Mutations in an antibody Fv against a thioredoxin family protein

The target is a thioredoxin family protein from Burkholderiales, or possibly one domain of it. The site consists mostly of loops, with adjoining strand and helix residues, and presents both hydrophobic and acidic side chains.

Target sequence: MQVVCLCAEWCGTCRDWRPVIDALARAHPQVRWRWLDIEDEADLLGDLDVETLPTLLVGRGDRVLFFGSVLPKAELVKRLVESLATQEHAAAVDGDVAALWQRLR

Starting Fv: VH: EVQLVESGGGLVQPGGSLKLSCAASGFTFSSHKMNWVRQAPGKGLEWVARIYEPLLGSDTYYADSVKDRFTISRDDSKNTAYLQMNNLKTEDTAVYYCARFASGGSGGNEYWGQGTLVTVSS VL: QTVVTQEPSLTVSPGGTVTLTCGSSTGDGRGRRFANWVQQKPGQAPRGLIGSTTRRFSGTPARFSGSLLGGKAALTLSGVQPEDEAEYYCLLLTVYAVVFGGGTKLTVL

In silico complex, binder last:
Amino acid sequence: MQVVCLCAEWCGTCRDWRPVIDALARAHPQVRWRWLDIEDEADLLGDLDVETLPTLLVGRGDRVLFFGSVLPKAELVKRLVESLATQEHAAAVDGDVAALWQRLR
Amino acid sequence: EVQLVESGGGLVQPGGSLKLSCAASGFTFSSHKMNWVRQAPGKGLEWVARIYEPLLGSDTYYADSVKDRFTISRDDSKNTAYLQMNNLKTEDTAVYYCARFASGGSGGNEYWGQGTLVTVSS
Amino acid sequence: QTVVTQEPSLTVSPGGTVTLTCGSSTGDGRGRRFANWVQQKPGQAPRGLIGSTTRRFSGTPARFSGSLLGGKAALTLSGVQPEDEAEYYCLLLTVYAVVFGGGTKLTVL
Repeated sequence: MQVVCLCAEWCGTCRDWRPVIDALARAHPQVRWRWLDIEDEADLLGDLDVETLPTLLVGRGDRVLFFGSVLPKAELVKRLVESLATQEHAAAVDGDVAALWQRLR
Repeated sequence: EVQLVESGGGLVQPGGSLKLSCAASGFTFSSHKMNWVRQAPGKGLEWVARIYEPLLGSDTYYADSVKDRFTISRDDSKNTAYLQMNNLKTEDTAVYYCARFASGGSGGNEYWGQGTLVTVSS
Repeated sequence: QTVVTQEPSLTVSPGGTVTLTCGSSTGDGRGRRFANWVQQKPGQAPRGLIGSTTRRFSGTPARFSGSLLGGKAALTLSGVQPEDEAEYYCLLLTVYAVVFGGGTKLTVL
């Protein structure tokens, strides 16, 4: 399972969020964590629109399990990741989200 | 086709209560955040409340003007969001809309209901 | 606390071009604002036009375009039609709230 955090350095909420994500990654070594800067890695994003930051993309294998804006709270993200670890079905996502996932997996 | 249909508006005295409903169809309701937005007569749009999807704990946020008086909730088995309004004041008189704002991706659209009128008057 | 500022009113002739602006009191997203634009005609529910500053929603006429202009989000109407007379709201989506501007009344004369 991989958790991708979409953020930008100009976003104050994202700057506060980074150490929280780093701590979650240390606490969940069985999960691959990726910080994706939407400015630096714009080519990976392609035509993907992001309505607000931070945004999470979570997937496993060929499946996207979650795509959406999240509160920058460690407890909420921890619960989300633990719930998605047992989720069997894919999330319904747009084709540009699915394409990003294919580029990242 | 995505539809949002509000109901439960009406005339109520100051200090009274109302519960609004927003029936949703045409999308996976449990995957989306839902919002209430109101518009007082002759005024602009004012955000009221948001509820997150169940995967994010259905967490709620409120405008300062309604905090501690209004409660947003959802029943995903009925594809319905609610706004419980308590201790209503005359300044709460407005048309109340439910809305699903864009969530990102190239196909994400914004949807609004037709609104339900709440009148708080003695 | 974020404040969204819009022109209170603007006037344009049919067939003309007008640009509405949307300013924010915070520095978050200064060069990459996540502005949405909403149209509301008298007596009607709001209708979403544009998200993510530039993306037209399905059903938005091509004469509506969104951009960044001098650190503000901008909505440009080219070839304005009489039916474009409406109030236009800018809004910013945050993870906590939705912040609306005061709206711009567009008169088509």

Every structure and binding outcome here is computed, not measured. HC and LC mark the binder's heavy and light chains, each numbered sequentially rather than by an antibody scheme. The parent sequence is the best design at the time a mutant is made.

1. The mutant combines LC G29M, S52Q and V95F. In the parent sequence, LC Gly29 grazes target Trp10, LC Ser52 rests on target Asp49 and hydrogen-bonds to Glu51, and LC Val95 lightly meets target Thr52 to Pro54 and Ser69 to Pro72. With these mutations, the predicted affinity falls sharply. No reliable complex emerges, so the loss cannot be assigned to one position. All three side chains grow, which makes crowding plausible. The parent sequence is kept.

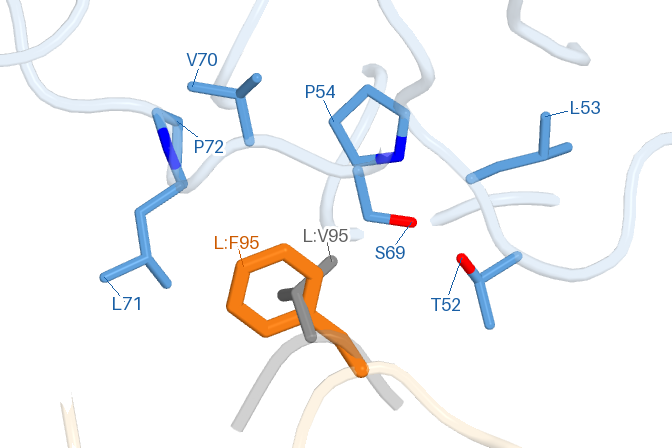
LC V95F near target Thr52, Pro54, Val70 and Leu71, with the old side chain gray, the new one orange and target residues blue. Throughout, dashed lines are the polar contacts of just the one model drawn; the text counts only contacts that most of the models share.

2. HC A102K, S106R and G107N all lie in CDR-H3. HC Ala102 sits against target Glu51, HC Ser106 hydrogen-bonds to target Asp96, and the HC Gly107 backbone bonds to target Asp94. Following these mutations, the modelled complex shows improved binding. HC Lys102 forms salt bridges with target Asp49 and Glu51, HC Arg106 pairs with target Asp47, and HC Asn107 keeps the backbone bond while settling against target Asp94. LC Arg55 trades target Glu51 for Asp47, and LC Ser52 loses its backbone bond to target Glu51. Positive charge facing an acidic loop probably helps, though no mutation is tested alone. All three are carried forward.

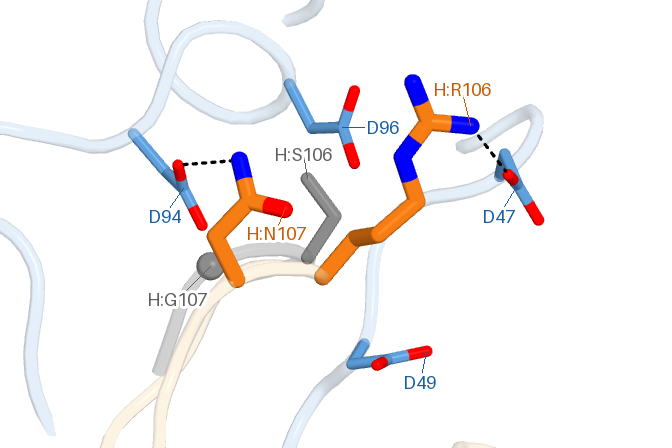
HC S106R and G107N with target Asp47, Asp49, Asp94 and Asp96.

3. LC G29I replaces the CDR-L1 glycine that skims target Trp10. Next to the parent sequence, this mutant is predicted to bind far worse, and it is dropped. Its placement on the target is uncertain. The loop may need glycine's small size or backbone freedom, which would also fit the methionine result in mutant 1.

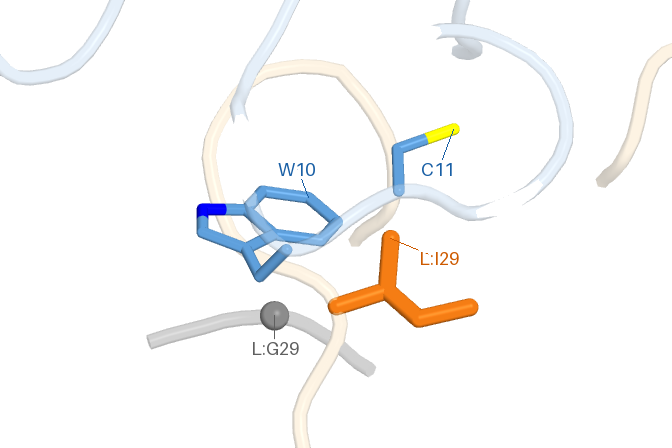
LC G29I laid onto the earlier design's pose, beside target Trp10 and Cys11.

4. LC V95G removes a CDR-L3 side chain lying loosely between the target segments around Pro54 and Val70. Our model suggests that the mutation severely hinders recognition of the target. There is no dependable pose to inspect. Valine may fill useful space despite its light contacts, and glycine may also loosen the loop. Valine stays.

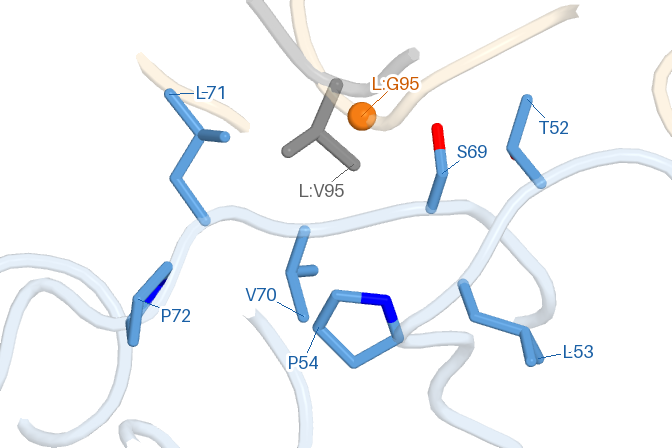
LC V95G amid target Thr52 to Pro54 and Ser69 to Pro72.

5. The change is LC L93K, at a CDR-L3 leucine in marginal contact with target Glu51 and Thr52. The predicted effect is a much looser hold on the target, and the mutant is set aside. Its contacts cannot be read with confidence. The leucine may support the binder's own hydrophobic packing, a role that lysine would fill poorly even with a target acid nearby.

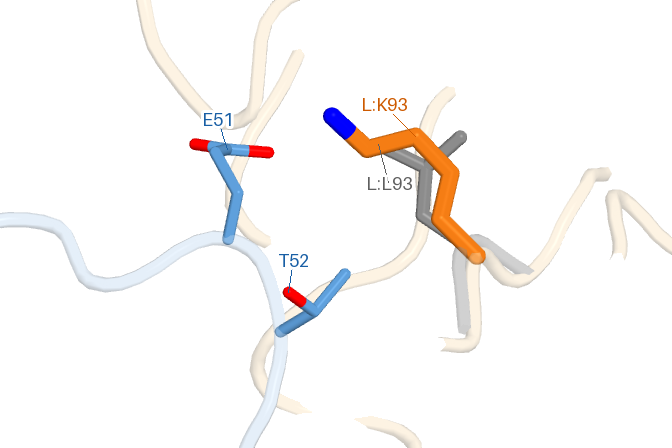
LC L93K overlaid on the earlier design's pose, with target Glu51 and Thr52.

6. HC Y52M replaces the CDR-H2 tyrosine that lies against target Leu71. The computed call is that binding is far down. The model finds no convincing arrangement of the complex. A flexible methionine probably cannot reproduce the flat surface that the ring offers the target leucine. The parent sequence stands.

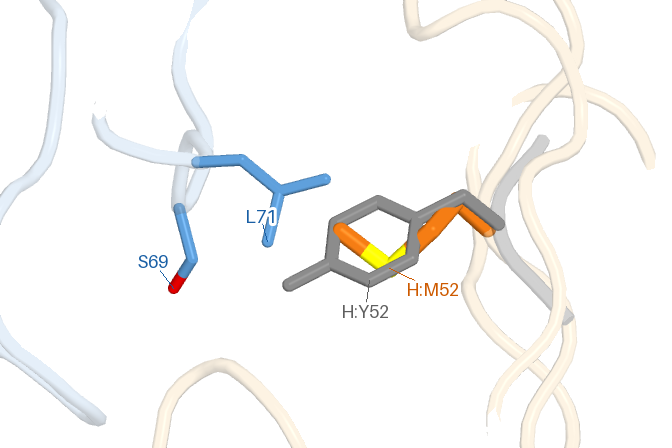
HC Y52M next to target Ser69 and Leu71.

7. HC Y52I puts a branched aliphatic residue in place of the same ring on target Leu71. With this mutation, the expected affinity drops steeply, so tyrosine is retained. The pose is again unresolved. Together with methionine, isoleucine suggests that hydrophobicity alone is insufficient, although neither separates the role of the ring from that of its hydroxyl.

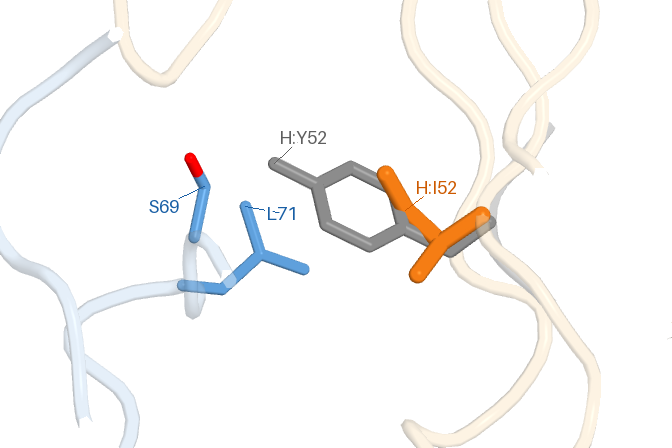
HC Y52I placed on the earlier design's pose, near target Ser69 and Leu71.

8. HC L56F alters a CDR-H2 leucine nestled among target Phe66, Val70, Leu76 and Leu80. Following the mutation, the complex shows greatly impaired binding in the prediction. No trustworthy geometry is available, but a larger, rigid ring may not fit this hydrophobic patch as leucine does. The mutation is not kept.

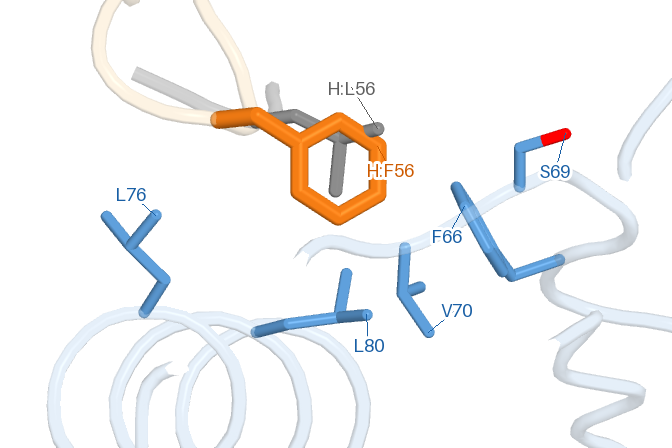
HC L56F with target Phe66, Val70, Leu76 and Leu80.

9. LC S52R changes the CDR-L2 serine that touches target Asp49 and hydrogen-bonds to Glu51. Compared with the parent sequence, the mutant is computed to bind much worse, and serine remains. The model cannot place it securely. Arginine complements the local charge, so size is the likelier problem, consistent with the glutamine in mutant 1.

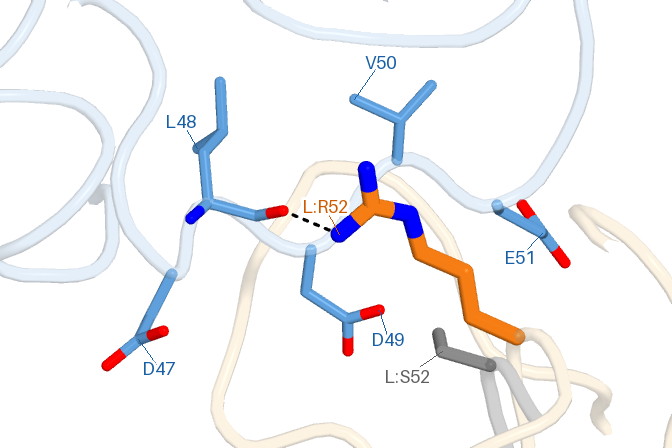
LC S52R beside the target stretch from Asp47 to Glu51.

10. LC R30K exchanges basic residues in CDR-L1, where the arginine only brushes target Trp10. Our model suggests that the exchange enhances recognition of the target. LC Lys30 now lies against that tryptophan. Since charge is conserved, the gain probably comes from shape, with the slimmer side chain approaching the indole ring more easily. This mutant becomes the parent sequence.

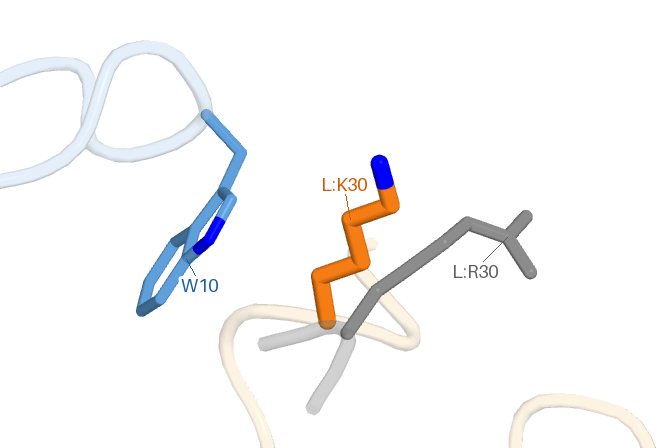
LC R30K and target Trp10.

11. The change is HC L56M, at the leucine that currently contacts target Phe66, Val70 and Leu80. The modelled hold on the target is far looser. Methionine keeps target Val70 and reaches Leu71, but leaves Phe66 and Leu80. HC Arg106 gains packing with target Asp47, while HC Asn107 loses packing and a hydrogen bond with target Asp94, and LC Val95 slips from target Thr52. Taken with mutant 8, this suggests that the patch needs leucine's branched shape. Leucine is kept.

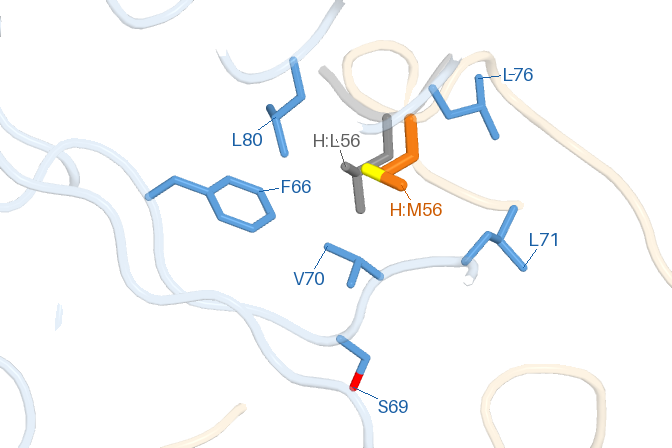
HC L56M among target Phe66, Val70, Leu71 and Leu80.

12. The mutant combines HC N107T with LC K30E and V95G. HC Asn107 touches and hydrogen-bonds to target Asp94, LC Lys30 leans on target Trp10, and LC Val95 meets target Thr52 and Leu71. The call is that predicted binding is down by a wide margin. HC Thr107 preserves the asparagine's interactions, but LC Glu30 and Gly95 hardly reach their partners. A new salt bridge from HC Arg50 to target Glu51 comes with losses elsewhere at target Asp47, Asp49 and Leu71. Mutant 4 makes LC V95G a likely contributor, while the other mutations are not isolated. None is carried forward.

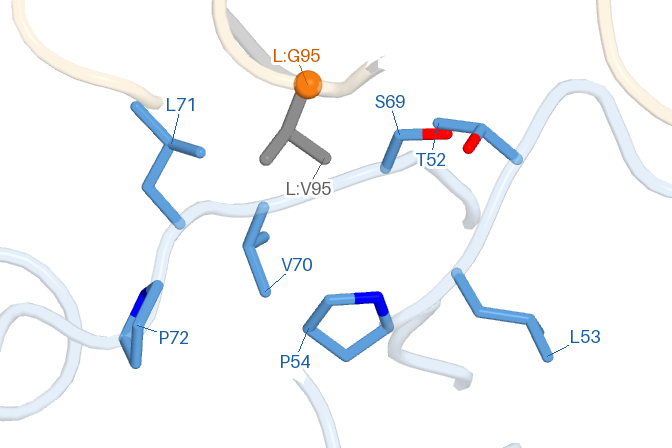
LC V95G with target Thr52, Pro54, Val70 and Leu71.

13. LC R32I replaces a CDR-L1 arginine that has no persistent contact with the target. Next to the parent sequence, the mutant is predicted to bind better. Isoleucine makes no lasting contact either, although LC Val95 gains packing against target Val70. Direct contacts do not explain the gain, and an indirect effect on loop shape is possible. The mutation joins the parent sequence.

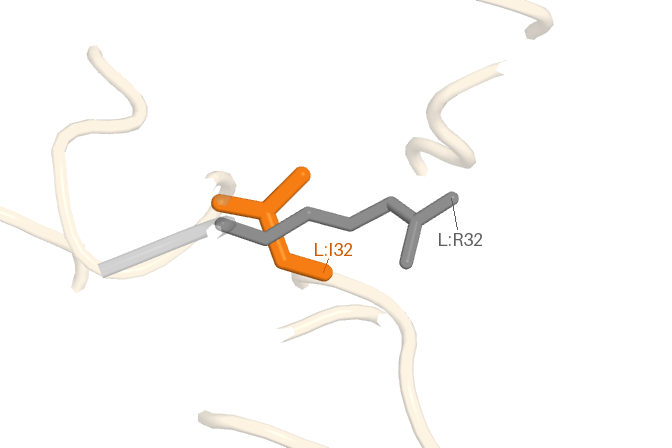
LC R32I, with no target residue close enough to be drawn.

14. LC Y96V shortens the CDR-L3 side chain that covers target Leu71 and Pro72. Our model suggests that this strongly hinders recognition. Valine loses target Pro72 and only grazes Leu71, which also loses its packing with HC Asp59. LC Ser52 gains a hydrogen bond to target Asp49, but neither it nor HC Lys102 still packs there. Valine is probably too short to span the loop surface, and tyrosine stays.

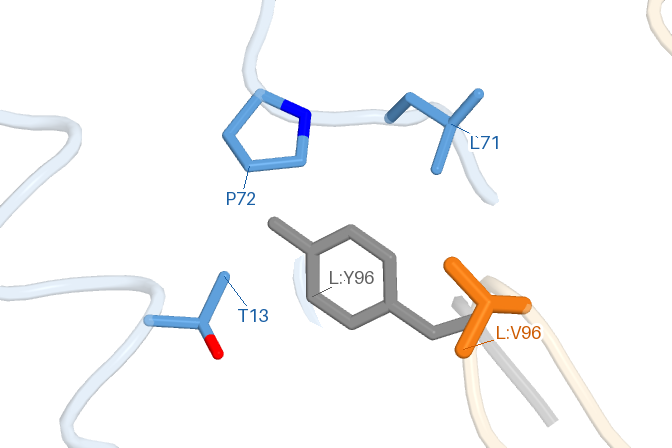
LC Y96V near target Thr13, Leu71 and Pro72.

15. LC V95S puts a small polar residue where valine rests against target Pro54 and Val70. With this mutation, the computed affinity falls a long way, and the parent sequence is unchanged. No credible pose results. Alongside glycine and, less directly, phenylalanine, serine points to a space suited to a compact hydrophobic side chain.

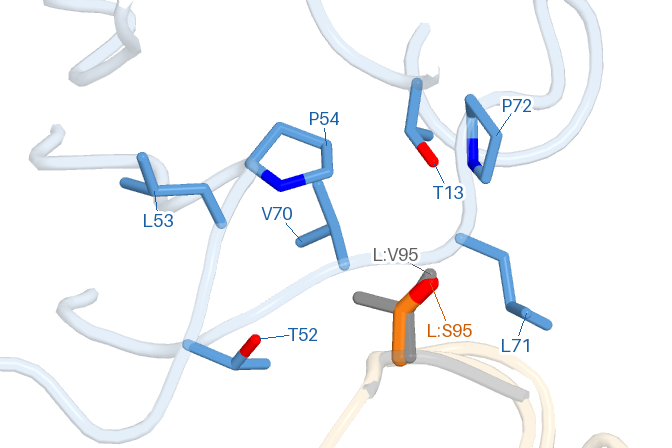
LC V95S superposed on the earlier design's pose, with target Thr52, Pro54, Val70 and Leu71.

The best design is mutant 13, which carries HC A102K, S106R and G107N with LC R30K and R32I. It is predicted to bind far better than the starting Fv, and its interface is modelled with confidence.

Final Fv: VH: EVQLVESGGGLVQPGGSLKLSCAASGFTFSSHKMNWVRQAPGKGLEWVARIYEPLLGSDTYYADSVKDRFTISRDDSKNTAYLQMNNLKTEDTAVYYCARFKSGGRNGNEYWGQGTLVTVSS VL: QTVVTQEPSLTVSPGGTVTLTCGSSTGDGKGIRFANWVQQKPGQAPRGLIGSTTRRFSGTPARFSGSLLGGKAALTLSGVQPEDEAEYYCLLLTVYAVVFGGGTKLTVL

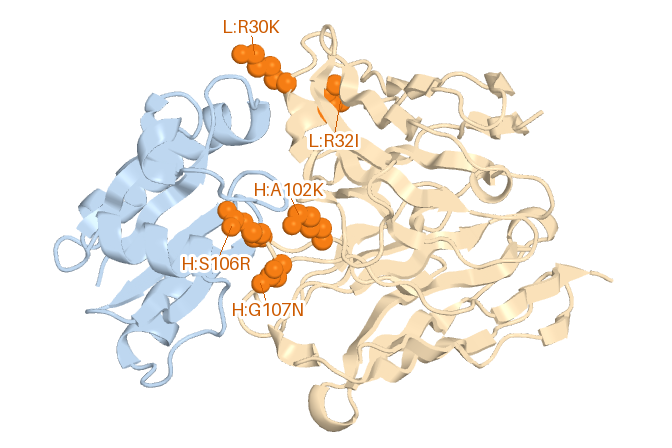
The whole final complex, with the target pale blue, the binder pale orange and the side chains that differ from the start as orange spheres.

The predictions favor closely fitted side chains over the target's hydrophobic surface. HC Tyr52 and LC Tyr96 supply aromatic rings at target Leu71, HC Leu56 fits the patch around target Phe66 and Leu80, and LC Val95 sits between target Pro54 and Val70. HC Leu55 shares the leucine patch and LC Phe34 covers target Trp10 and Val50 to Leu53, though neither is varied here. Beside target Trp10, lysine is preferred at LC 30.

At the acidic surface, the predictions favor a basic CDR-H3, supported as a set: HC Lys102 pairs with target Asp49, HC Arg106 pairs with target Asp47, and HC Asn107 meets target Asp94. Away from direct contact, isoleucine is preferred to arginine at LC 32.

The predictions argue against adding positive charge at LC Ser52 or Leu93, adding bulk at LC Gly29, shrinking LC Val95, or making HC Tyr52 or LC Tyr96 aliphatic. Even phenylalanine and methionine are disfavored at HC 56, so a side chain appears to need the shape of its site as well as matching chemistry.